The target was a response regulator receiver domain-containing protein: MARILLILPDQDQRSALDRILAEGGHRAFQTATAVDARPLIESGQYDLVMLDPELPDQDGFAFLRDLRAGNTRQPIVVLNRYARVATTLLAKGLGASGILTMPFTRGEFFSTIDDAIAA

The starting binder was a nanobody, numbered sequentially along its chain: EVQLVESGGGVVQPGRSLRLSCAASGFTFRYYIDHWVRQAPGKGLEWIGNINNGGIINYNPSLKSLVTISRDDSTNTLYLQMNSLRAEDTAIYYCARIEIPNLDTMSFSLSWGKGTLVTVSS

Computed backbone of the complex, before any changes:
């Protein structure tokens, strides 16, 4: 079972993802901003980072770029809440380990997480 | 603004190989990421892989054994080599370029080619 850092500003969506993760036996730590997330990621204690690039305090793609530059192996899954192709392509190009495009099934959710951690 | 033109599509028999090209022209920024994407009839877009201007390549894991991405900097041409083609590889194949003129703000633009049709059929 994985330790997951959720970085997602919308409290309702963050809480919903936390419940789904718990049902899959994963433990999630919730955060809403890049500034709060950065020291947690730097601690090195998470198996997966789940990132909503629509952050309130920093460009989320700049945050992804910086995270990948500092740790080329950290599994990072990007949430594509608005189903935009440009989000998918940019995240892939910046080194995201996986993409979850809303809406998704429970199966898609867990297979994406499992594939990102195994990579 | 960059313009992208795909070529090399056509009808091929199963088991054969095909090499697609994507010629880039016009102005391009120092930082960019090129992608191959395909769309089979009645399906959504499927990401094949990418290569950045520094030459780092990533593949869709489900296609990695079947495809090779390369780029010829002297001709500004992106390539997709596809091997052991199957009927399910029938699709319109697109190249796309994400350009990132401002790394500080991560402003970007996306340019698409018009696509090239590959039909795998006996």
């Amino acid at each position: 079972m994985a330790r997951i850092l959720l970085i997602l500003p919308d409290q309702d969506q963050r809480s919903a993802l936390d419940r789904i993760l718990a049902e899959g036996g994963h433990r999630a730590f919730q955060t809403a901003t890049a500034v709060d997330a950065r020291p947690l990621i730097e601690s090195g204690q998470y198996d997966l980072v789940m990132l909503d690039p629509e952050l309130p305090d920093q460009d989320g793609f700049a945050f992804l770029r910086d995270l990948r530059a500092g740790n080329t192996r950290q599994p990072i899954v990007v949430l594509n809440r608005y189903a935009r192709v440009a989000t998918t392509l940019l995240a892939k190009g910046l080194g995201a380990s996986g993409i979850l495009t809303m809406p998704f099934t429970r199966g898609e959710f867990f297979s994406t997480i499992d594939d990102a951690i195994a990579a | 603004e960059v313009q992208l033109v795909e070529s090399g599509g056509g009808v091929v028999q199963p088991g054969r190989s095909l090499r697609l090209s994507c010629a880039a022209s016009g102005f391009t920024f120092r930082y960019y990421i090129d992608h191959w994407v395909r769309q089979a009839p009645g399906k959504g877009l499927e990401w094949i892989g990418n290569i950045n201007n520094g030459g780092i390549i990533n593949y869709n894991p489900s296609l990695k054994s079947l495809v090779t991405i390369s780029r010829d900097d002297s001709t500004n041409t992106l390539y997709l080599q596809m091997n052991s083609l199957r009927a399910e590889d029938t699709a319109i194949y697109y190249c796309a370029r994400i350009e990132i003129p401002n790394l500080d703000t991560m402003s970007f633009s996306l340019s698409w080619g018009k696509g090239t049709l590959v039909t795998v059929s006996s």

All structures and binding effects described here were computed, not measured.

## Variant 1: I33R, I98N, L103H

In the starting nanobody, I33 of CDR1 rested on target G93, while in CDR3, I98 lay against target L89 and the L103 backbone hydrogen-bonded to target R65. With I33R, I98N and L103H, the design was far less likely to bind, by the model. No reliable pose emerged. Polar side chains may have suited these nonpolar contacts poorly, but the variant could not single out one mutation.

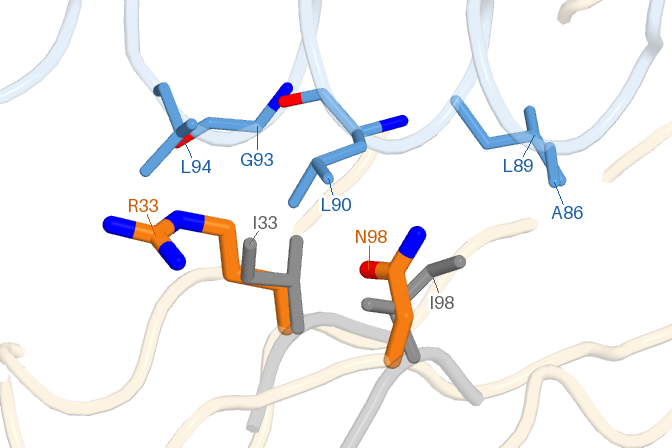
I98N and I33R are laid onto the parent's pose, with old side chains gray, new ones orange, and target A86, L89, L90, G93 and L94 blue. In every panel, a dashed line is a polar contact in that particular model; some don't hold up in repeat predictions, and the text doesn't count them.

## Variant 2: F108S

F108S removed a CDR3 ring that covered A86 and L90 on a target helix. The variant underperformed the starting design in silico and could not be placed with confidence. Serine was probably too small and polar to cover this hydrophobic patch.

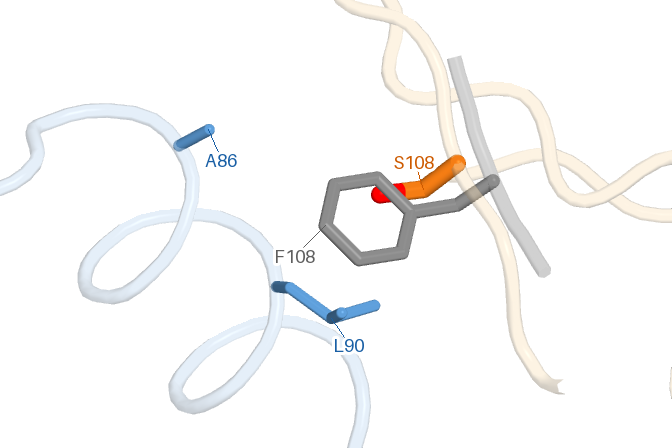
F108S is shown beside target A86 and L90.

## Variant 3: I33R

I33R alone replaced the CDR1 isoleucine lying on target G93. It came out far behind in the prediction, with no dependable pose. Glycine lets a partner approach the helix closely, which likely left little room for a long, charged arginine. This mutation could by itself have accounted for variant 1.

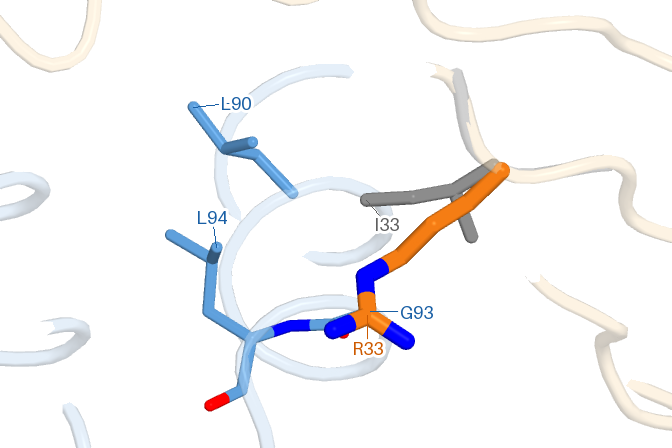
I33R is overlaid on the parent's pose near target L90, G93 and L94.

## Variant 4: H35I, A96Y, F108L

H35I replaced a CDR1 histidine that both packed against target L89 and hydrogen-bonded to its backbone. In CDR3, A96Y enlarged a residue that grazed L89, and F108L changed the contact with target A86 and L90. The modelled interface deteriorated sharply, leaving the pose uncertain. Isoleucine cannot supply the histidine's hydrogen bond and tyrosine may have crowded L89, though the effects were not separated.

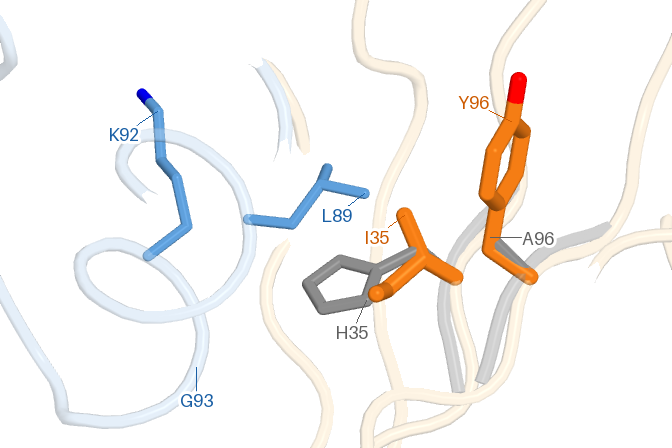
H35I and A96Y are superimposed on the parent's pose by target L89, K92 and G93.

## Variant 5: P101F

P101F changed a CDR3 proline that had no lasting contact with the target. This variant outperformed the starting design in silico and became the parent. F101 made no stable contact either, so the contacts did not explain the gain. Removing proline's backbone restraint might have let the loop settle more favorably.

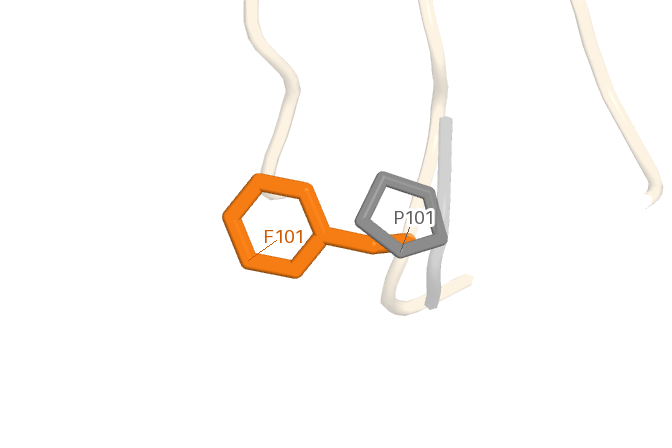
P101F is shown with no target residue close enough to draw.

## Variant 6: M106F

M106F put a ring in place of the CDR3 methionine nestled among target D59, F61, A62 and L94. By the model, binding became less likely. F106 kept F61, A62 and L94 and reached target L90, but lost D59. A flexible methionine probably followed the shape of this site better than a rigid ring.

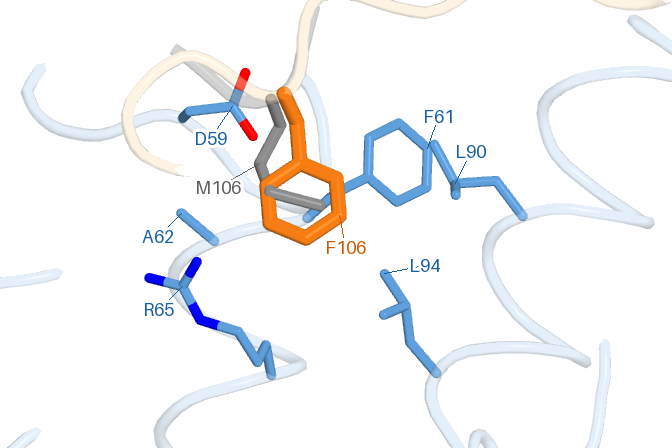
M106F appears among target D59, F61, A62, R65, L90 and L94.

## Variant 7: H35W, L103Q, M106E

H35W altered the CDR1 residue bonded to target L89. In CDR3, L103Q changed the residue whose backbone held target R65, and M106E the one against target D59, F61, A62 and L94. The prediction put the variant far behind the parent and gave no trustworthy pose. Tryptophan may have been too bulky, and glutamate would have brought negative charge into a largely nonpolar site beside D59. Either could have contributed.

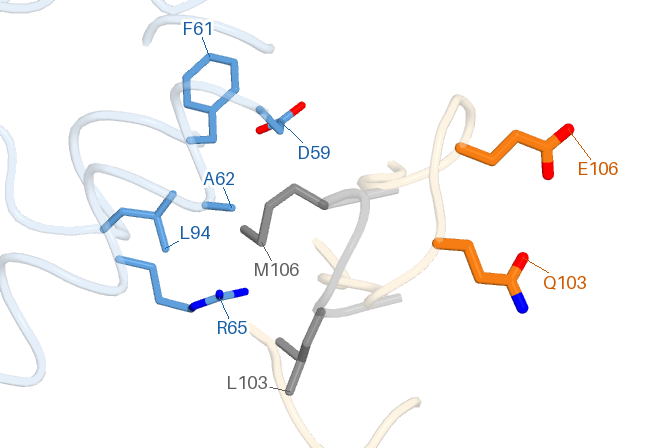
M106E and L103Q are laid onto the parent's pose with target D59, F61, A62, R65 and L94.

## Variant 8: M106W

M106W introduced a larger ring at the CDR3 position touching target D59, F61, A62 and L94. It underperformed heavily in silico, and its placement was unreliable. The decline from methionine to phenylalanine to tryptophan suggested a site with limited room for rigid bulk.

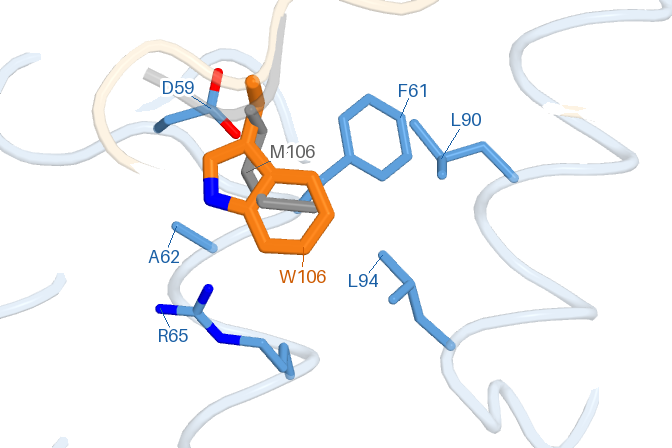
M106W is shown with target D59, F61, A62, R65, L90 and L94.

## Variant 9: F101K, F108Y, S109K

Within CDR3, F108Y added a hydroxyl to the ring on target A86 and L90, while F101K and S109K changed residues without stable contacts. The variant came out about level in the prediction, and the parent was kept. Y108 retained both contacts, neither lysine engaged the target, and binder N50 gained a hydrogen bond to the backbone of target K92. Unlike serine, tyrosine apparently preserved the useful packing at 108.

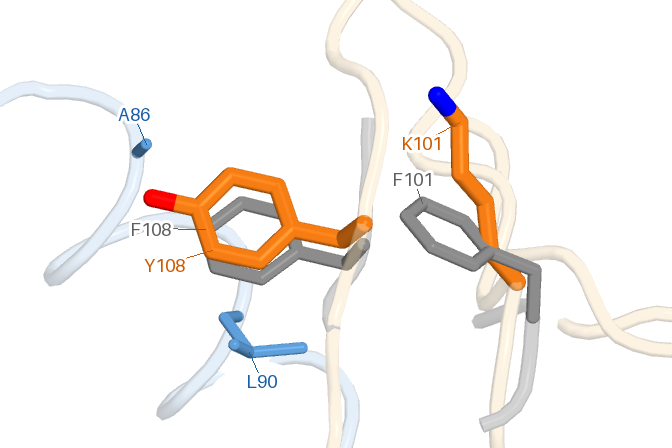
F108Y and F101K are shown with target A86 and L90.

## Variant 10: N58K, F101P, S107D

N58K in CDR2 was combined with S107D and the reversion F101P in CDR3, all at positions lacking steady contacts. The modelled interface deteriorated. K58 only brushed target G95, and the other two remained unengaged. Restoring proline plausibly undid the gain of variant 5, although the other mutations could have played a part.

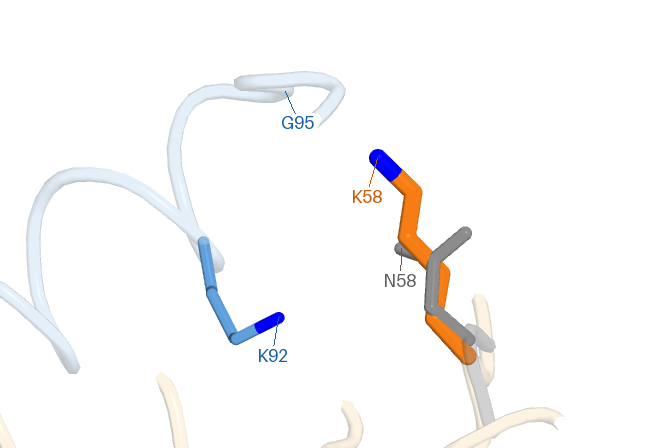
N58K is shown near target K92 and G95.

## Variant 11: F101K, L103P, S109K

L103P changed the CDR3 residue whose backbone bonded to target R65, alongside F101K and S109K at noncontacting positions. By the model, this variant was about as likely to bind as the parent, which stayed in place. P103 kept the bond, and the lysines found no steady partner. Proline retains a backbone carbonyl that can accept a bond from arginine, which probably made the leucine side chain dispensable here.

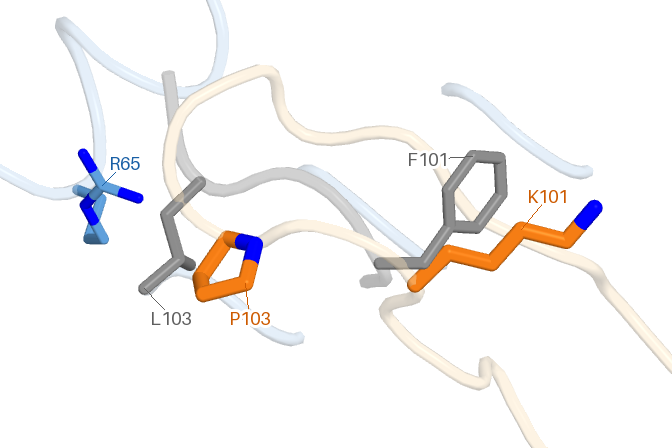
L103P and F101K are shown with target R65.

## Variant 12: S107D

S107D was made alone, at a CDR3 serine with no persistent target contact. It came out ahead in the prediction and joined P101F in the parent. D107 did not engage the target itself, but binder N50 bonded to the backbone of target K92, and binder F108 reached target T87. The benefit may have been indirect, through loop shape or charge. The N50 bond was unlikely to be the whole explanation, since variant 9 had it too. The result also suggested that variant 10 had suffered from its other mutations.

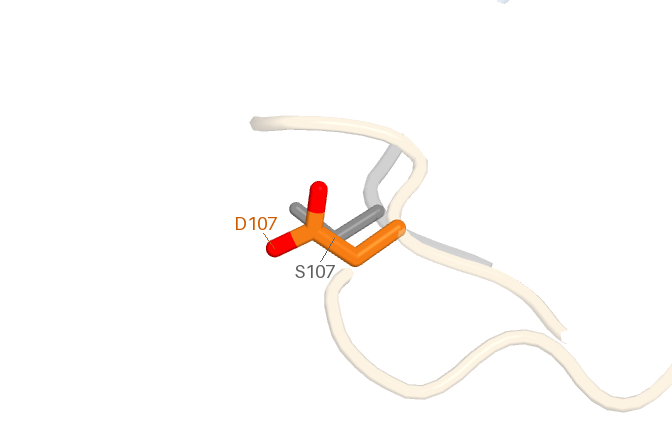
S107D is shown with no target residue within drawing range.

## Variant 13: F29S, R30S, N53Y

F29S and R30S in CDR1 and N53Y in CDR2 replaced residues with no regular hold on the target. The combination was more likely to bind, by the model, and became the new parent. Y53 lightly touched target R65 and L94, and binder I33 extended its packing to L94. Binder I98 lost a contact with target L90, and F108 its contact with target T87. Better coverage around L94 may have helped, but no single mutation could be credited.

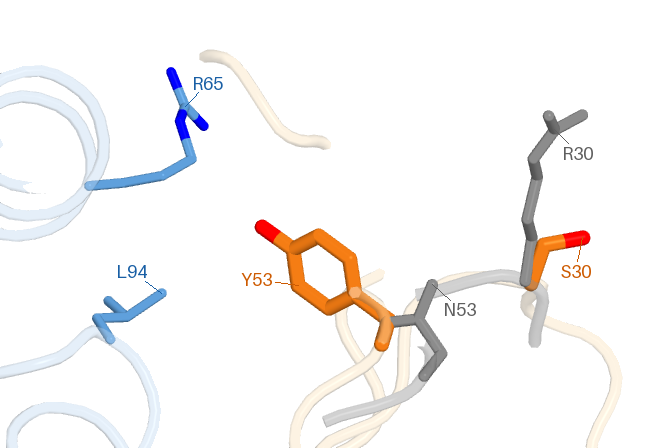
N53Y and R30S are shown with target R65 and L94.

## Variant 14: I98Y

I98Y enlarged the CDR3 residue lying against target L89. The variant fell far behind the new parent in the prediction, and no convincing pose was found. Binder H35, L110 and W112 also gathered around L89, so a tyrosine probably had too little space.

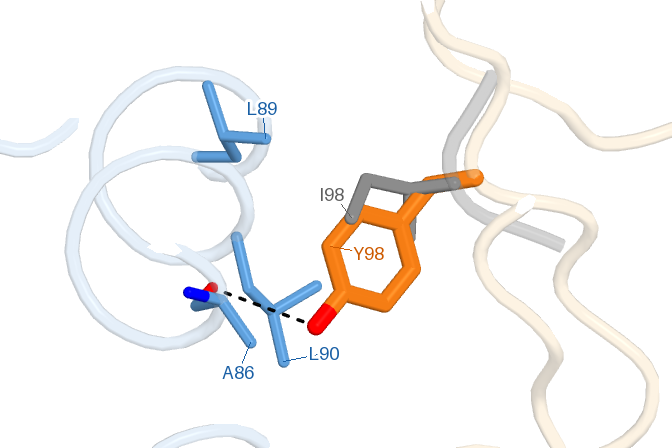
I98Y appears beside target A86, L89 and L90.

## Variant 15: H35K

H35K exchanged the CDR1 histidine that rested on target L89 and bonded to its backbone. Binding became much less likely, by the model, with no well-defined pose. Lysine can donate hydrogen bonds, but it likely could not reproduce the ring's geometry, and its charge would be costly to bury.

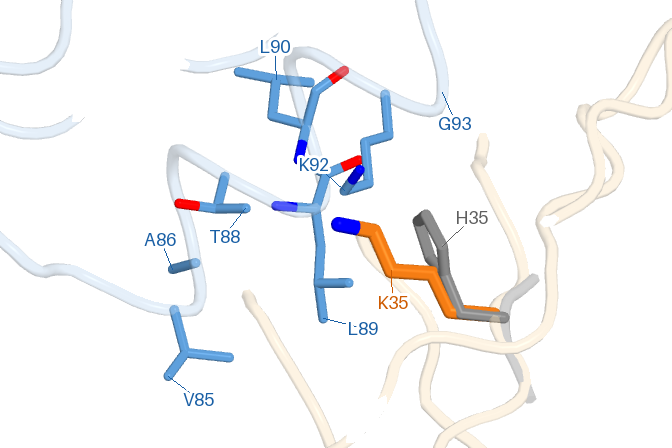
H35K is overlaid on the parent's pose with target V85, A86, T88, L89, L90, K92 and G93.

## Variant 16: T105K

T105K placed a positive charge at a CDR3 position that skimmed target D59. It roughly matched the parent in silico and was not carried forward. K105 still made only glancing contact with D59. Any attraction between the opposite charges may have been screened by water.

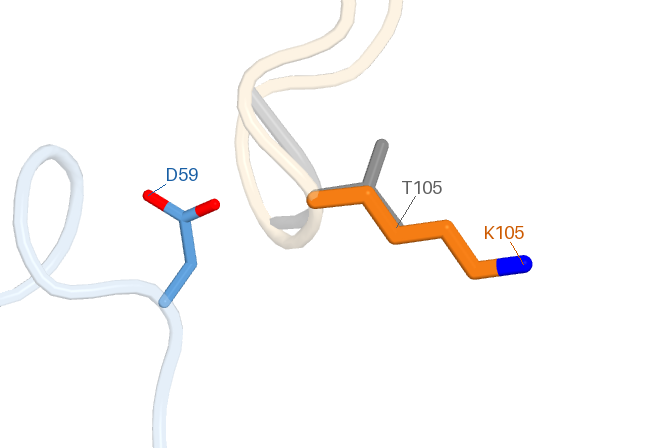
T105K is shown next to target D59.

## Variant 17: N52Q

N52Q added a methylene to a CDR2 side chain in faint contact with target G93. The modelled interface deteriorated greatly. Q52 hydrogen-bonded to the G93 backbone, binder I100 and L103 met target L90, and L103 traded its backbone bond to target R65 for packing. Meanwhile, binder I33 lost target L94 and binder M106 lost target A62. The longer side chain seemed to have gained its bond by shifting the binder away from better contacts.

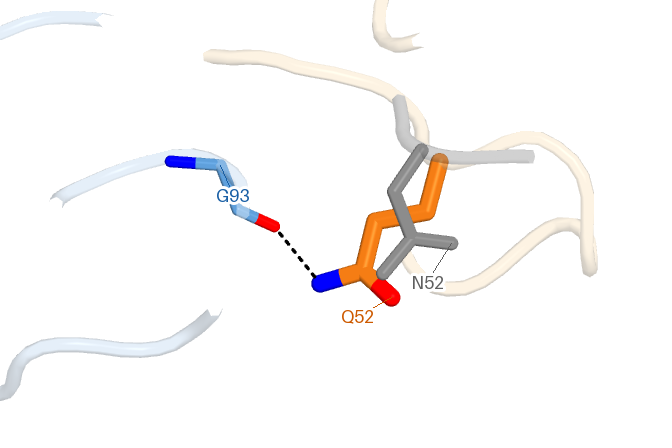
N52Q is shown next to target G93.

## Variant 18: I33P

I33P replaced the CDR1 isoleucine spanning target G93 and L94. In silico, the variant underperformed by a wide margin. P33 kept only G93, and binder M106 lost target A62 and L94. Binder I98 and I100 picked up target L90, while L103 again lay against target R65 without its hydrogen bond. Proline's shorter reach and constrained backbone probably disturbed the seating of both CDR1 and CDR3.

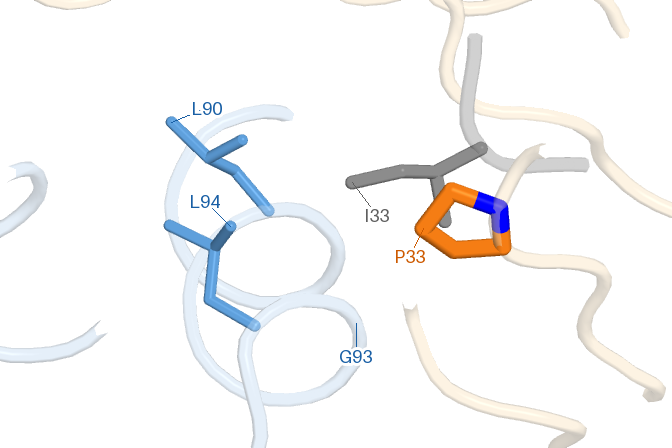
I33P is shown with target L90, G93 and L94.

## Final design

Variant 13 was the best overall, carrying F29S, R30S, N53Y, P101F and S107D. It came out far ahead of the starting nanobody in the prediction, and its interface was modelled with moderate confidence.

Its sequence was: EVQLVESGGGVVQPGRSLRLSCAASGFTSSYYIDHWVRQAPGKGLEWIGNINYGGIINYNPSLKSLVTISRDDSTNTLYLQMNSLRAEDTAIYYCARIEIFNLDTMDFSLSWGKGTLVTVSS

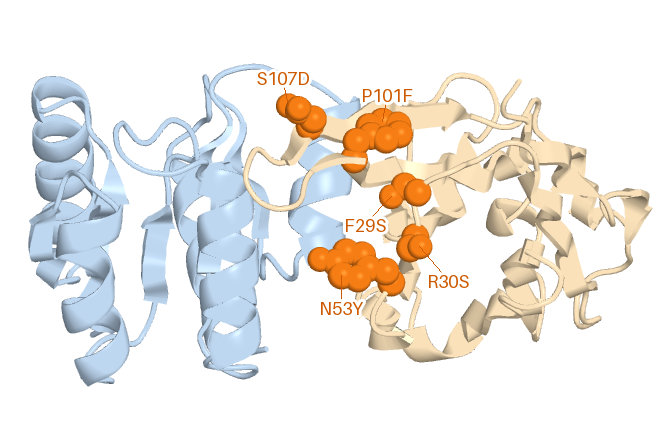
The final complex is shown with the target pale blue, the binder pale orange, and side chains that differ from the start as orange spheres.

## What the target wants from a binder

The predictions favored close, mostly nonpolar packing along the target's helical stretch from V85 to L94. On the binder, this meant isoleucine at 33 over G93 and L94, histidine at 35 bonded to the L89 backbone, and isoleucine at 98 against L89. An aromatic ring suited position 108 over A86 and L90, with tyrosine tolerated in one combination. Binder W47 and N50 at target K92, L110 at A86 and L89, and W112 at V85 and L89 completed this face but were never varied.

Beside it, the predictions preferred a flexible methionine at binder 106 against target D59, F61, A62 and L94, and a backbone at binder 103 positioned to bond with target R65. The gains came from positions that began without steady contacts: replacing proline at 101, placing aspartate at 107, and changing 29, 30 and 53 together.

The model disfavored long, positively charged side chains at binder 33 and 35, proline at 33, aromatic bulk at 98 and 106, serine at 108, and glutamine at 52. New contacts, even a hydrogen bond, did not ensure better predicted binding, particularly when the packing of binder I33 and M106 and the bond to target R65 were disturbed.